Substitutions in a minibinder against an actinomycete polyketide cyclase

The target is an Actinomycetes protein annotated as polyketide cyclase / dehydrase and lipid transport.

Target sequence: MSELVASVEVAAPVGTTWLALTDWERQREWIPATTVRVASGNGRSVGSRLEAFTGVGGIGVTDTMEIVNWEPPVRCTVRHLGLLVRGTGTFHVQTKGPQRSVFVWAEEFTPPFGPVGKVGWMLARPAFTLALRRSLRAFARFAENYTVG

Starting minibinder: REYSDEELEEFYRKYGEEGEEEDLEKIRPVLAFLFELLEKYGEGNPIFAAIVKALIKFNLYVFFA

Predicted structure:
């Protein structure tokens, strides 16, 4: 089992950061090459399914996720249903003050094919970590400018 | 579960703004190894070659993004 956890401080209240995080259709504004849609349900409850497509040059991967925990404004857990990513992703938002919060993205997954998949993950991990780091920086800027209405 | 302040500081240190250059430097030898795997073992094994090519594309995309 492999784990990846990352966090970023956001200069916004926890409520704003939560709304920014769970605005699934705008996730493309902070995750490169990725579009997300609500595939089933309302996208805001256990049992809802999300579909993320990540691709470059017409080549990409689709990851279907099911919401298995929904605790606004602090936690959402999804289960990955795809071939390459199996496990859970948890999104946490915690307060650091009235105008400050922390977003934590935690992934827990089992690489496919046992030891072979574990080696594959080791070969992907530095790039994945860098991509995650850059995405979290972009999320902080997205959430800090998020307009609630 | 909620994370302690100490856990959050560790996550930020490990995956935050620091370490980007170290991650970039780790990608270079991974790419070299992946190209070698493809050359040495990719012929006659289309599933393996497809997997290695996907890893190469991912590493290249992130490296140059």
């Amino acid at each position: 089992m492999s784990e990846l956890v990352a966090s970023v401080e956001v200069a916004a209240p926890v409520g704003t950061t939560w709304l920014a995080l769970t605005d699934w259709e705008r996730q493309r504004e902070w995750i490169p090459a990725t579009t997300v849609r609500v595939a089933s349900g309302n996208g805001r409850s256990v049992g809802s399914r999300l579909e993320a497509f990540t691709g470059v040059g017409g080549i990409g991967v689709t990851d279907t996720m099911e919401i298995v925990n929904w605790e606004p404004p602090v936690r959402c857990t999804v289960r990955h249903l795809g071939l390459l990513v199996r496990g859970t992703g948890t999104f946490h938002v915690q307060t650091k003050g009235p105008q400050r919060s922390v977003f934590v993205w935690a992934e827990e997954f089992t690489p496919p094919f046992g030891p072979v998949g574990k080696v594959g993950w080791m070969l992907a991990r530095p790039a994945f970590t860098l991509a995650l780091r850059r995405s979290l920086r972009a999320f902080a800027r997205f959430a800090e400018n998020y307009t609630v209405g | 579960r909620e994370y302690s302040d100490e856990e959050l500081e560790e996550f930020y240190r490990k995956y935050g703004e620091e370490g980007e250059e170290e991650d970039l430097e780790k990608i270079r030898p991974v790419l070299a190894f992946l190209f070698e795997l493809l050359e040495k073992y990719g012929e006659g094994n289309p599933i393996f070659a497809a997997i290695v090519k996907a890893l190469i594309k991912f590493n290249l995309y992130v490296f140059f993004a």

All structures and binding effects described here are computed, and none has been measured.

If Y15M/K57A is introduced, predicted binding stays about the same. Y15, in the binder's first helix, lies against target V5, A6 and T129 and makes a backbone hydrogen bond to target R133. Methionine keeps that bond, adds one to R137 and rests on A6 and R133, so the loss of the ring may be offset. Binder position 57, in the third helix, has no lasting contact as either residue. The starting sequence remains the working design.

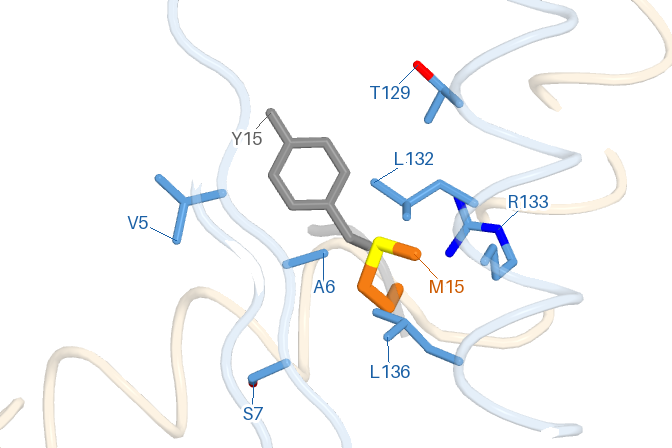
Y15M near target V5, A6, T129 and R133, with the old side chain gray, the new one orange and target residues blue. In every panel, a dashed line is a polar contact in that particular model; the discussion ignores those that don't recur across predictions.

The L8F/I27L variant seems to hurt binding in the model. In the working design, L8 of the first helix touches target V102, and I27 of the second sits on target P126 and A127. The variant has no reliable placement, so its contacts cannot be read. Both substitutions preserve hydrophobic character, which suggests that size or branching matters at one or both sites. Neither is kept.

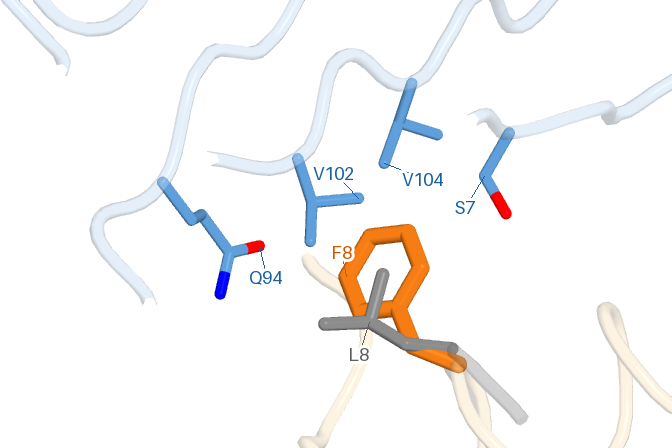
L8F near target Q94, V102 and V104, with the variant laid onto the earlier design's pose.

In the F11I/F58I variant, the binder's predicted hold on the target is weaker. Binder F11 covers the target strand residues V5 and V104, while binder F58 covers A124, A127 and F128 on a target helix. Shorter, branched isoleucine may fill these surfaces less well, but the bound arrangement is too uncertain to show which site suffers. The working design is unchanged.

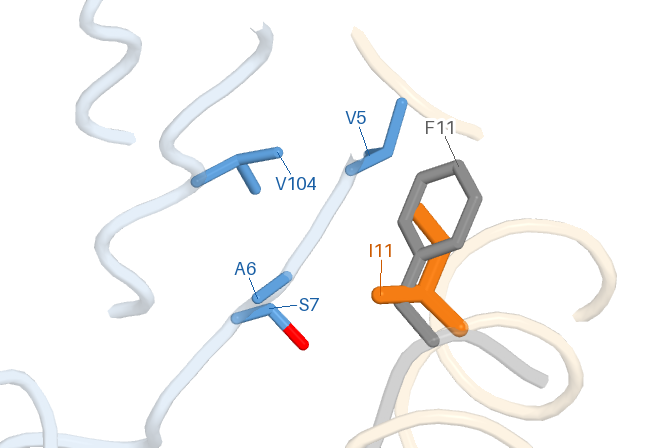
F11I beside target V5, A6, S7 and V104.

With L34A/Y61D, binding drops, per the model. Binder L34, in the second helix, only grazes target L123, and Y61, in the third, leans on target V56. Again no dependable pose emerges. Alanine may remove support between the binder's helices, and aspartate puts a charge where a ring met a nonpolar side chain. The pair is dropped.

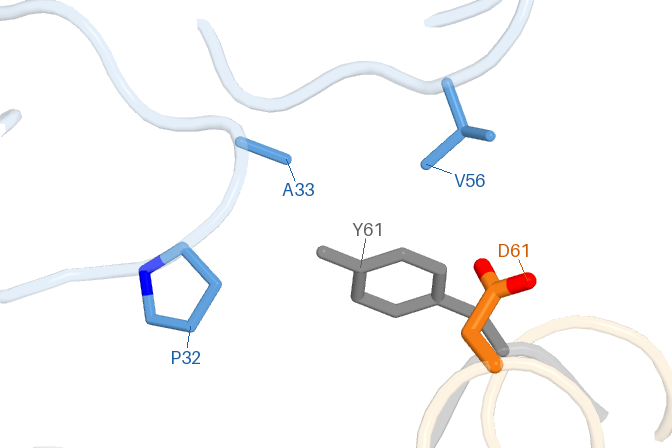
Y61D near target P32, A33 and V56, with the variant laid onto the earlier design's pose.

Computed against the working design, Y12L/E17P is positive for binding. Binder Y12 hardly reaches target S7, whereas leucine settles against target S7, V8, E9 and V102, apparently a better fit to these strands. At the start of the binder's second helix, a place that proline often suits, P17 trades glutamate's faint contact with target R133 for faint ones with S7, V8 and R137. Nearby, binder L8 gains target Q94, binder E9 forms a salt bridge with target K96, and binder F11 makes a backbone hydrogen bond to S7. The first helix seems better seated, though the credit belongs to the pair. This becomes the working design.

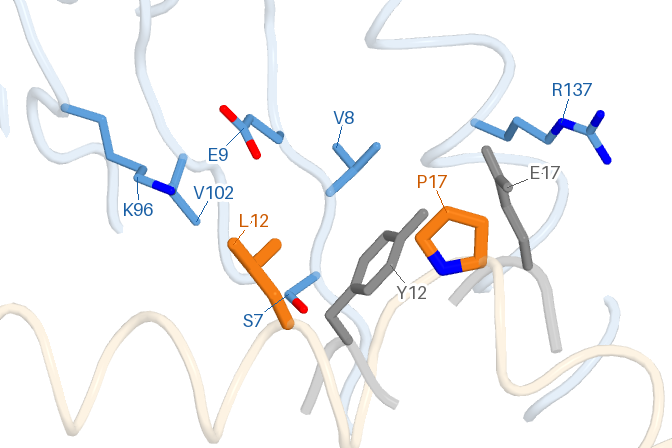
Y12L and E17P with target S7, V8, E9, K96, V102 and R137.

With L8F/F58L in place, the target is predicted to be engaged far worse than by the working design. Binder L8 otherwise rests on target Q94 and V102, and binder F58 on A124, A127 and F128. The variant cannot be placed with confidence. L8F and the removal of the ring at 58 have each appeared in an earlier setback, always with a second substitution, so both are suspect without being proven harmful. Neither is adopted.

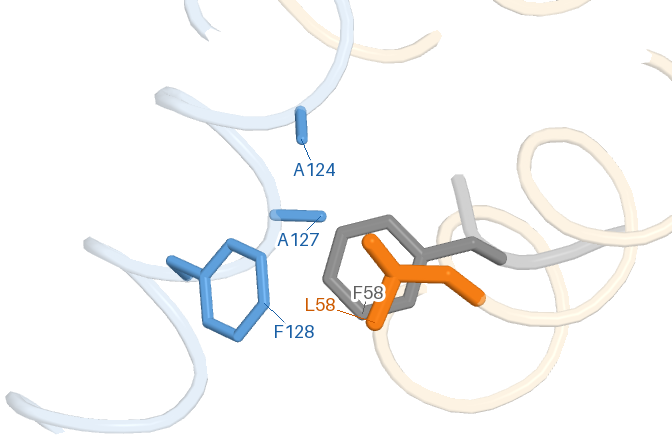
F58L beside target A124, A127 and F128.

If R28K/A65Q is introduced, the computed verdict is an improvement. Binder position 28, in the second helix, stays positive and makes no persistent contact. At the binder's C-terminus, A65 brushes target R134, and the longer, polar glutamine also brushes the loop residue P32. Binder L55 comes to rest on target L123. These small changes do not clearly explain the gain. Both substitutions are carried forward.

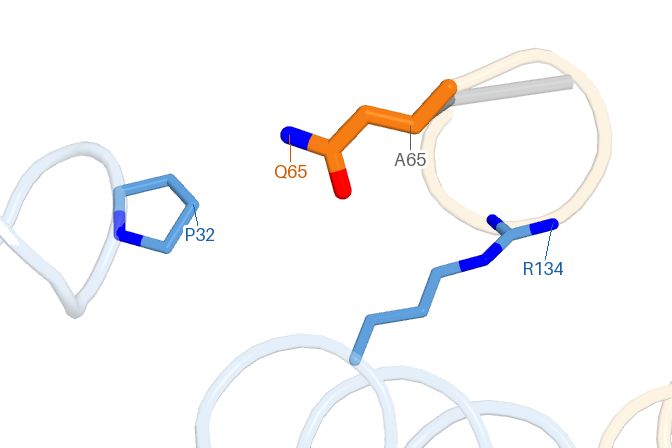
A65Q near target P32 and R134.

Y3F/N59L appears to hurt predicted binding badly. In the binder's N-terminal loop, phenylalanine preserves the contact of Y3 with target H92 and its backbone hydrogen bond to Q94. In the third helix, N59 hydrogen-bonds to the backbone of target L123, which leucine cannot do, and L59 lies on A127 instead. Binder P17 gains packing, but binder Y15 loses its bond to target R133 and binder E20 slips off L130 and R133. The missing asparagine bond is a plausible cause, since it could fix the helix's position, although it is not tested alone. The variant is set aside.

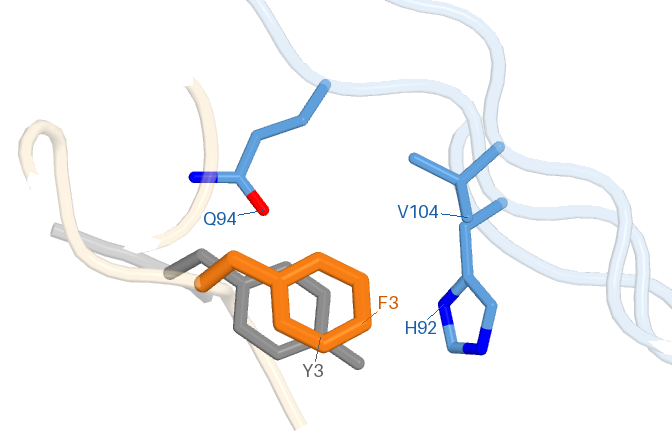
Y3F beside target H92, Q94 and V104.

In the F11L/L24E variant, the modelled hold on the target is stronger. Binder L11 retains the backbone bond to target S7 while giving up the ring's contact with V104. In the second helix, E24 lies on target L130 as leucine did and adds a salt bridge to R134, which binder E20 relinquishes. Glutamate seems suited to this site because its methylene groups can cover a leucine while its carboxylate reaches an arginine. Binder P17 also gains target R137, and binder I27 gains L130. Both substitutions enter the working design.

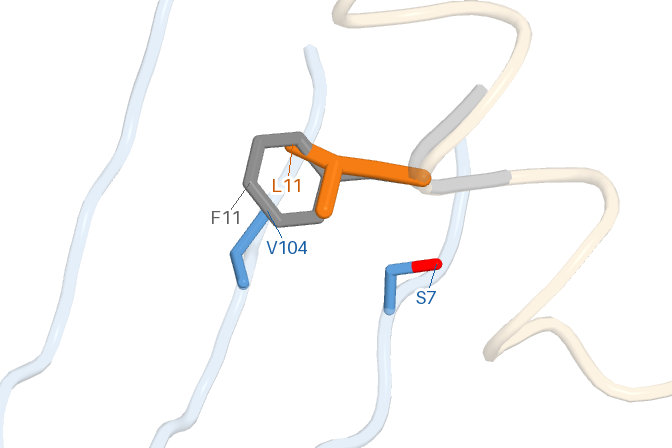
F11L beside target S7 and V104.

When D5E/V30T is tried, predicted binding falls. Binder position 5, in the first helix, has no regular contact with either acidic side chain. At position 30, in the second helix, threonine touches target L123 just as the similarly shaped valine does. The contacts leave the decline unexplained, and the working design stands.

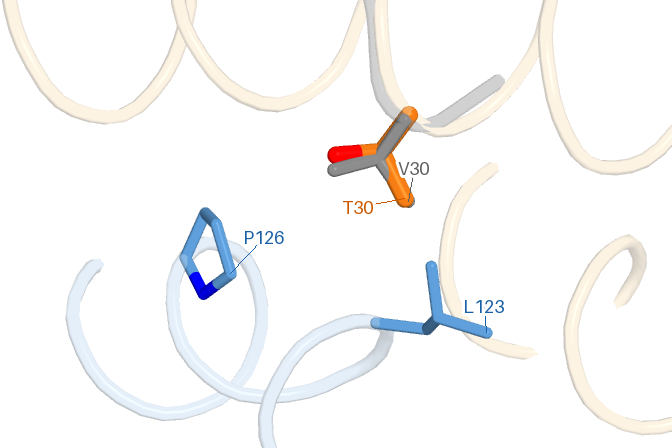
V30T near target L123 and P126.

Compared with the working design, L12Y/E24L is computed to be strongly negative for binding. Both substitutions restore starting residues. Binder Y12 keeps target S7, V8 and E9 but misses V102, and binder L24 keeps L130 but cannot pair with R134. Binder E20 takes that salt bridge back while losing its packing on R133. Binder L11 gains target V5 but loses its bond to S7, and binder P17 leaves R137. The larger ring may unseat the first helix, and E20 may be an inadequate stand-in for E24. L12 and E24 stay.

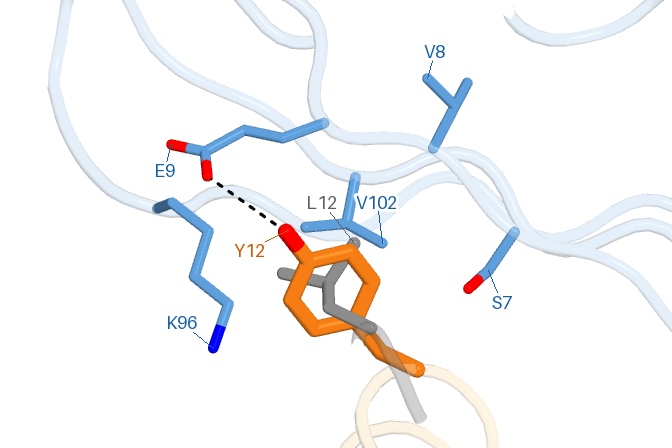
L12Y against target S7, V8, E9, K96 and V102.

With Y3F/F63Y in place, the modelled engagement is worse than in the working design. This time binder F3 abandons the backbone bond to target Q94, bonds to R75 and lies on A106 and E108. Position 63, in the binder's third helix, skims target L130 and R134 with either ring, and binder Q65 gains a backbone bond to R134. The tyrosine hydroxyl may help position the N-terminal loop, but F3 stayed put in the earlier Y3F variant, so this is tentative. Neither substitution is retained.

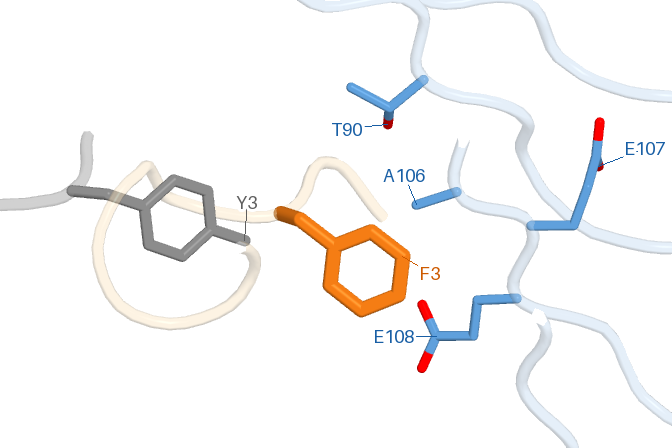
Y3F near target T90, A106, E107 and E108, with the old binder laid onto the new pose.

If P29A/V30T is introduced, binding is predicted to improve. Binder position 29 has no sustained contact before or after, and T30 keeps valine's contact with target L123. Proline within a helix interrupts backbone hydrogen bonding, so alanine may make the second helix more regular. V30T has now accompanied both a loss and a gain on the same background, which points to its partners as the difference and leaves its own effect unknown. The pair joins the working design.

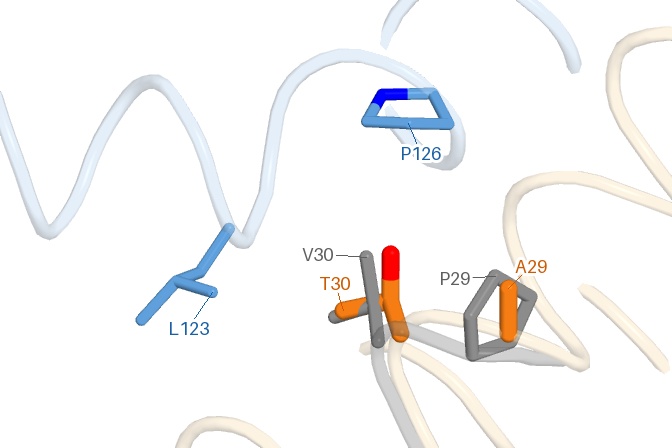
V30T and P29A with target L123 and P126.

L12F/E24L looks very damaging to binding in the model. Binder F12 touches the same target residues as leucine, S7, V8, E9 and V102, yet its neighbors lose their grip. Binder L8 leaves target Q94, binder E9 loses K96, and binder L11 loses its bond to S7, although binder Y3 gains V104. L24 again stays on target L130 and cedes the R134 salt bridge to binder E20. Both aromatic replacements of L12 come with E24L, so crowding at 12 cannot be separated from the lost charge at 24. The variant is not kept.

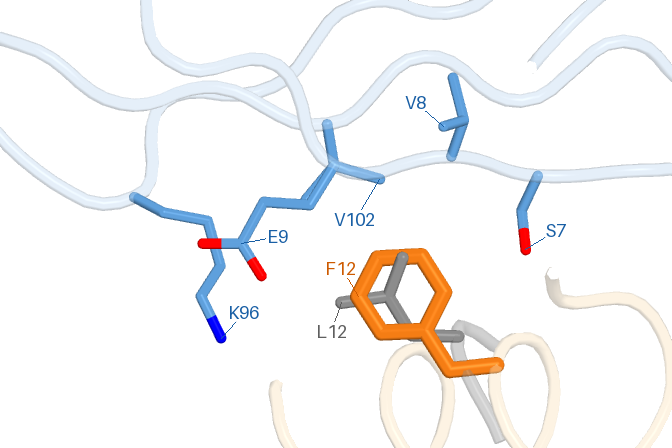
L12F against target S7, V8, E9, K96 and V102.

In the E2Q/Y61L variant, the predicted hold is essentially unchanged. Binder position 2 rests on target Q94 with or without its charge. Binder Y61 by now only skims target A33, and leucine makes no consistent contact. Both positions appear peripheral, and the working design keeps E2 and Y61.

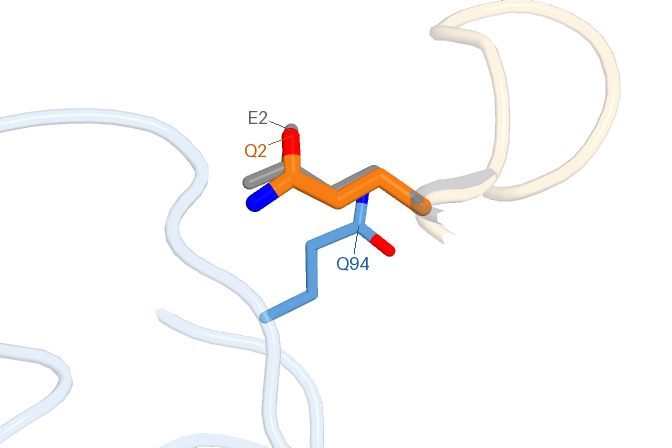
E2Q beside target Q94.

With K14E/P17E, binding drops sharply, per the model. Binder K14, late in the first helix, makes a backbone hydrogen bond to target R133, which E14 barely reaches. Binder E17 lies on target R137 as proline does, and neither new glutamate forms a salt bridge. Binder Y61 regains target V56, while binder F63 loses a backbone bond to R134. The turn between the first two helices may depend more on its shape than on added negative charge. Both substitutions are discarded.

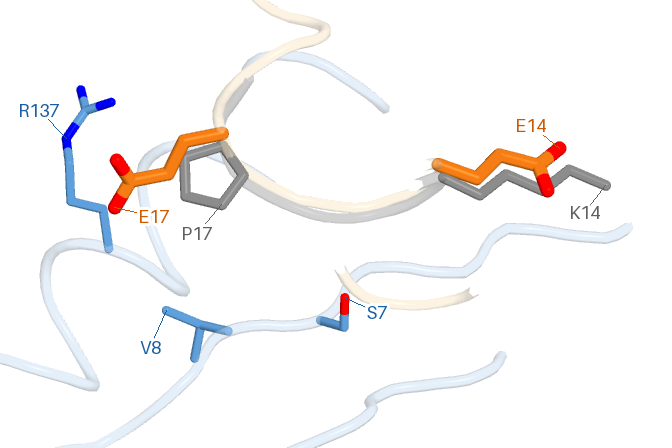
P17E and K14E near target S7, V8 and R137.

The best design overall carries F11L/Y12L/E17P/L24E/R28K/P29A/V30T/A65Q. It is predicted to bind far better than the starting design, and its modelled interface is confident.

Final minibinder: REYSDEELEELLRKYGPEGEEEDEEKIKATLAFLFELLEKYGEGNPIFAAIVKALIKFNLYVFFQ

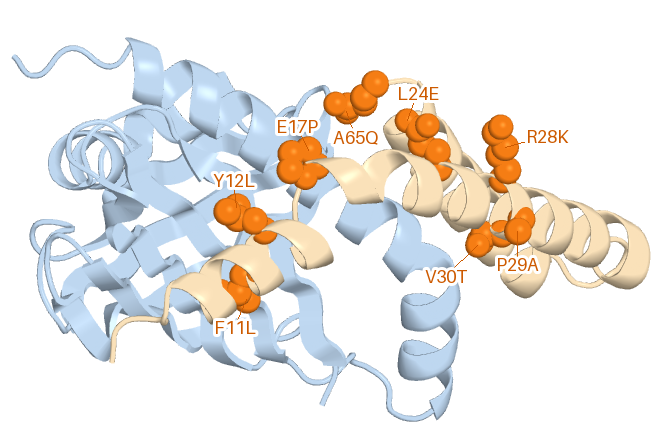
The final complex, with the target pale blue, the binder pale orange and side chains that differ from the start as orange spheres.

The predictions favor a binder that holds both the target's strands and its helical surface from L123 to R137. On the strands, they favor leucines at binder positions 8, 11 and 12, with L8 on target Q94 and V102 and L12 spanning target S7 to E9 and V102. Binder Y3 rests on target H92, binder E9 pairs with target K96, and the backbone of binder L11, Y15 and G16 bonds to target S7. The turn carrying K14 and P17 meets target R133 and R137.

On the helical surface, the favored design covers the target's nonpolar patch from L123 to A131 with binder I27, F33, L55, F58 and V62, while N59 bonds to the backbone of target L123. Binder E20, D23 and E24 pair with target R137, R133 and R134, respectively, and all lie on L130. Binder positions 2, 57 and 61 seem more forgiving, though aspartate at 61 is suspect. Since every substitution is tested in a pair, the cautions are provisional: the predictions argue against aromatic rings at 8 and 12, phenylalanine at 3, aliphatic replacements for F58, leucine at 24 or 59, glutamates at 14 and 17 together, and proline at 29 within the second helix.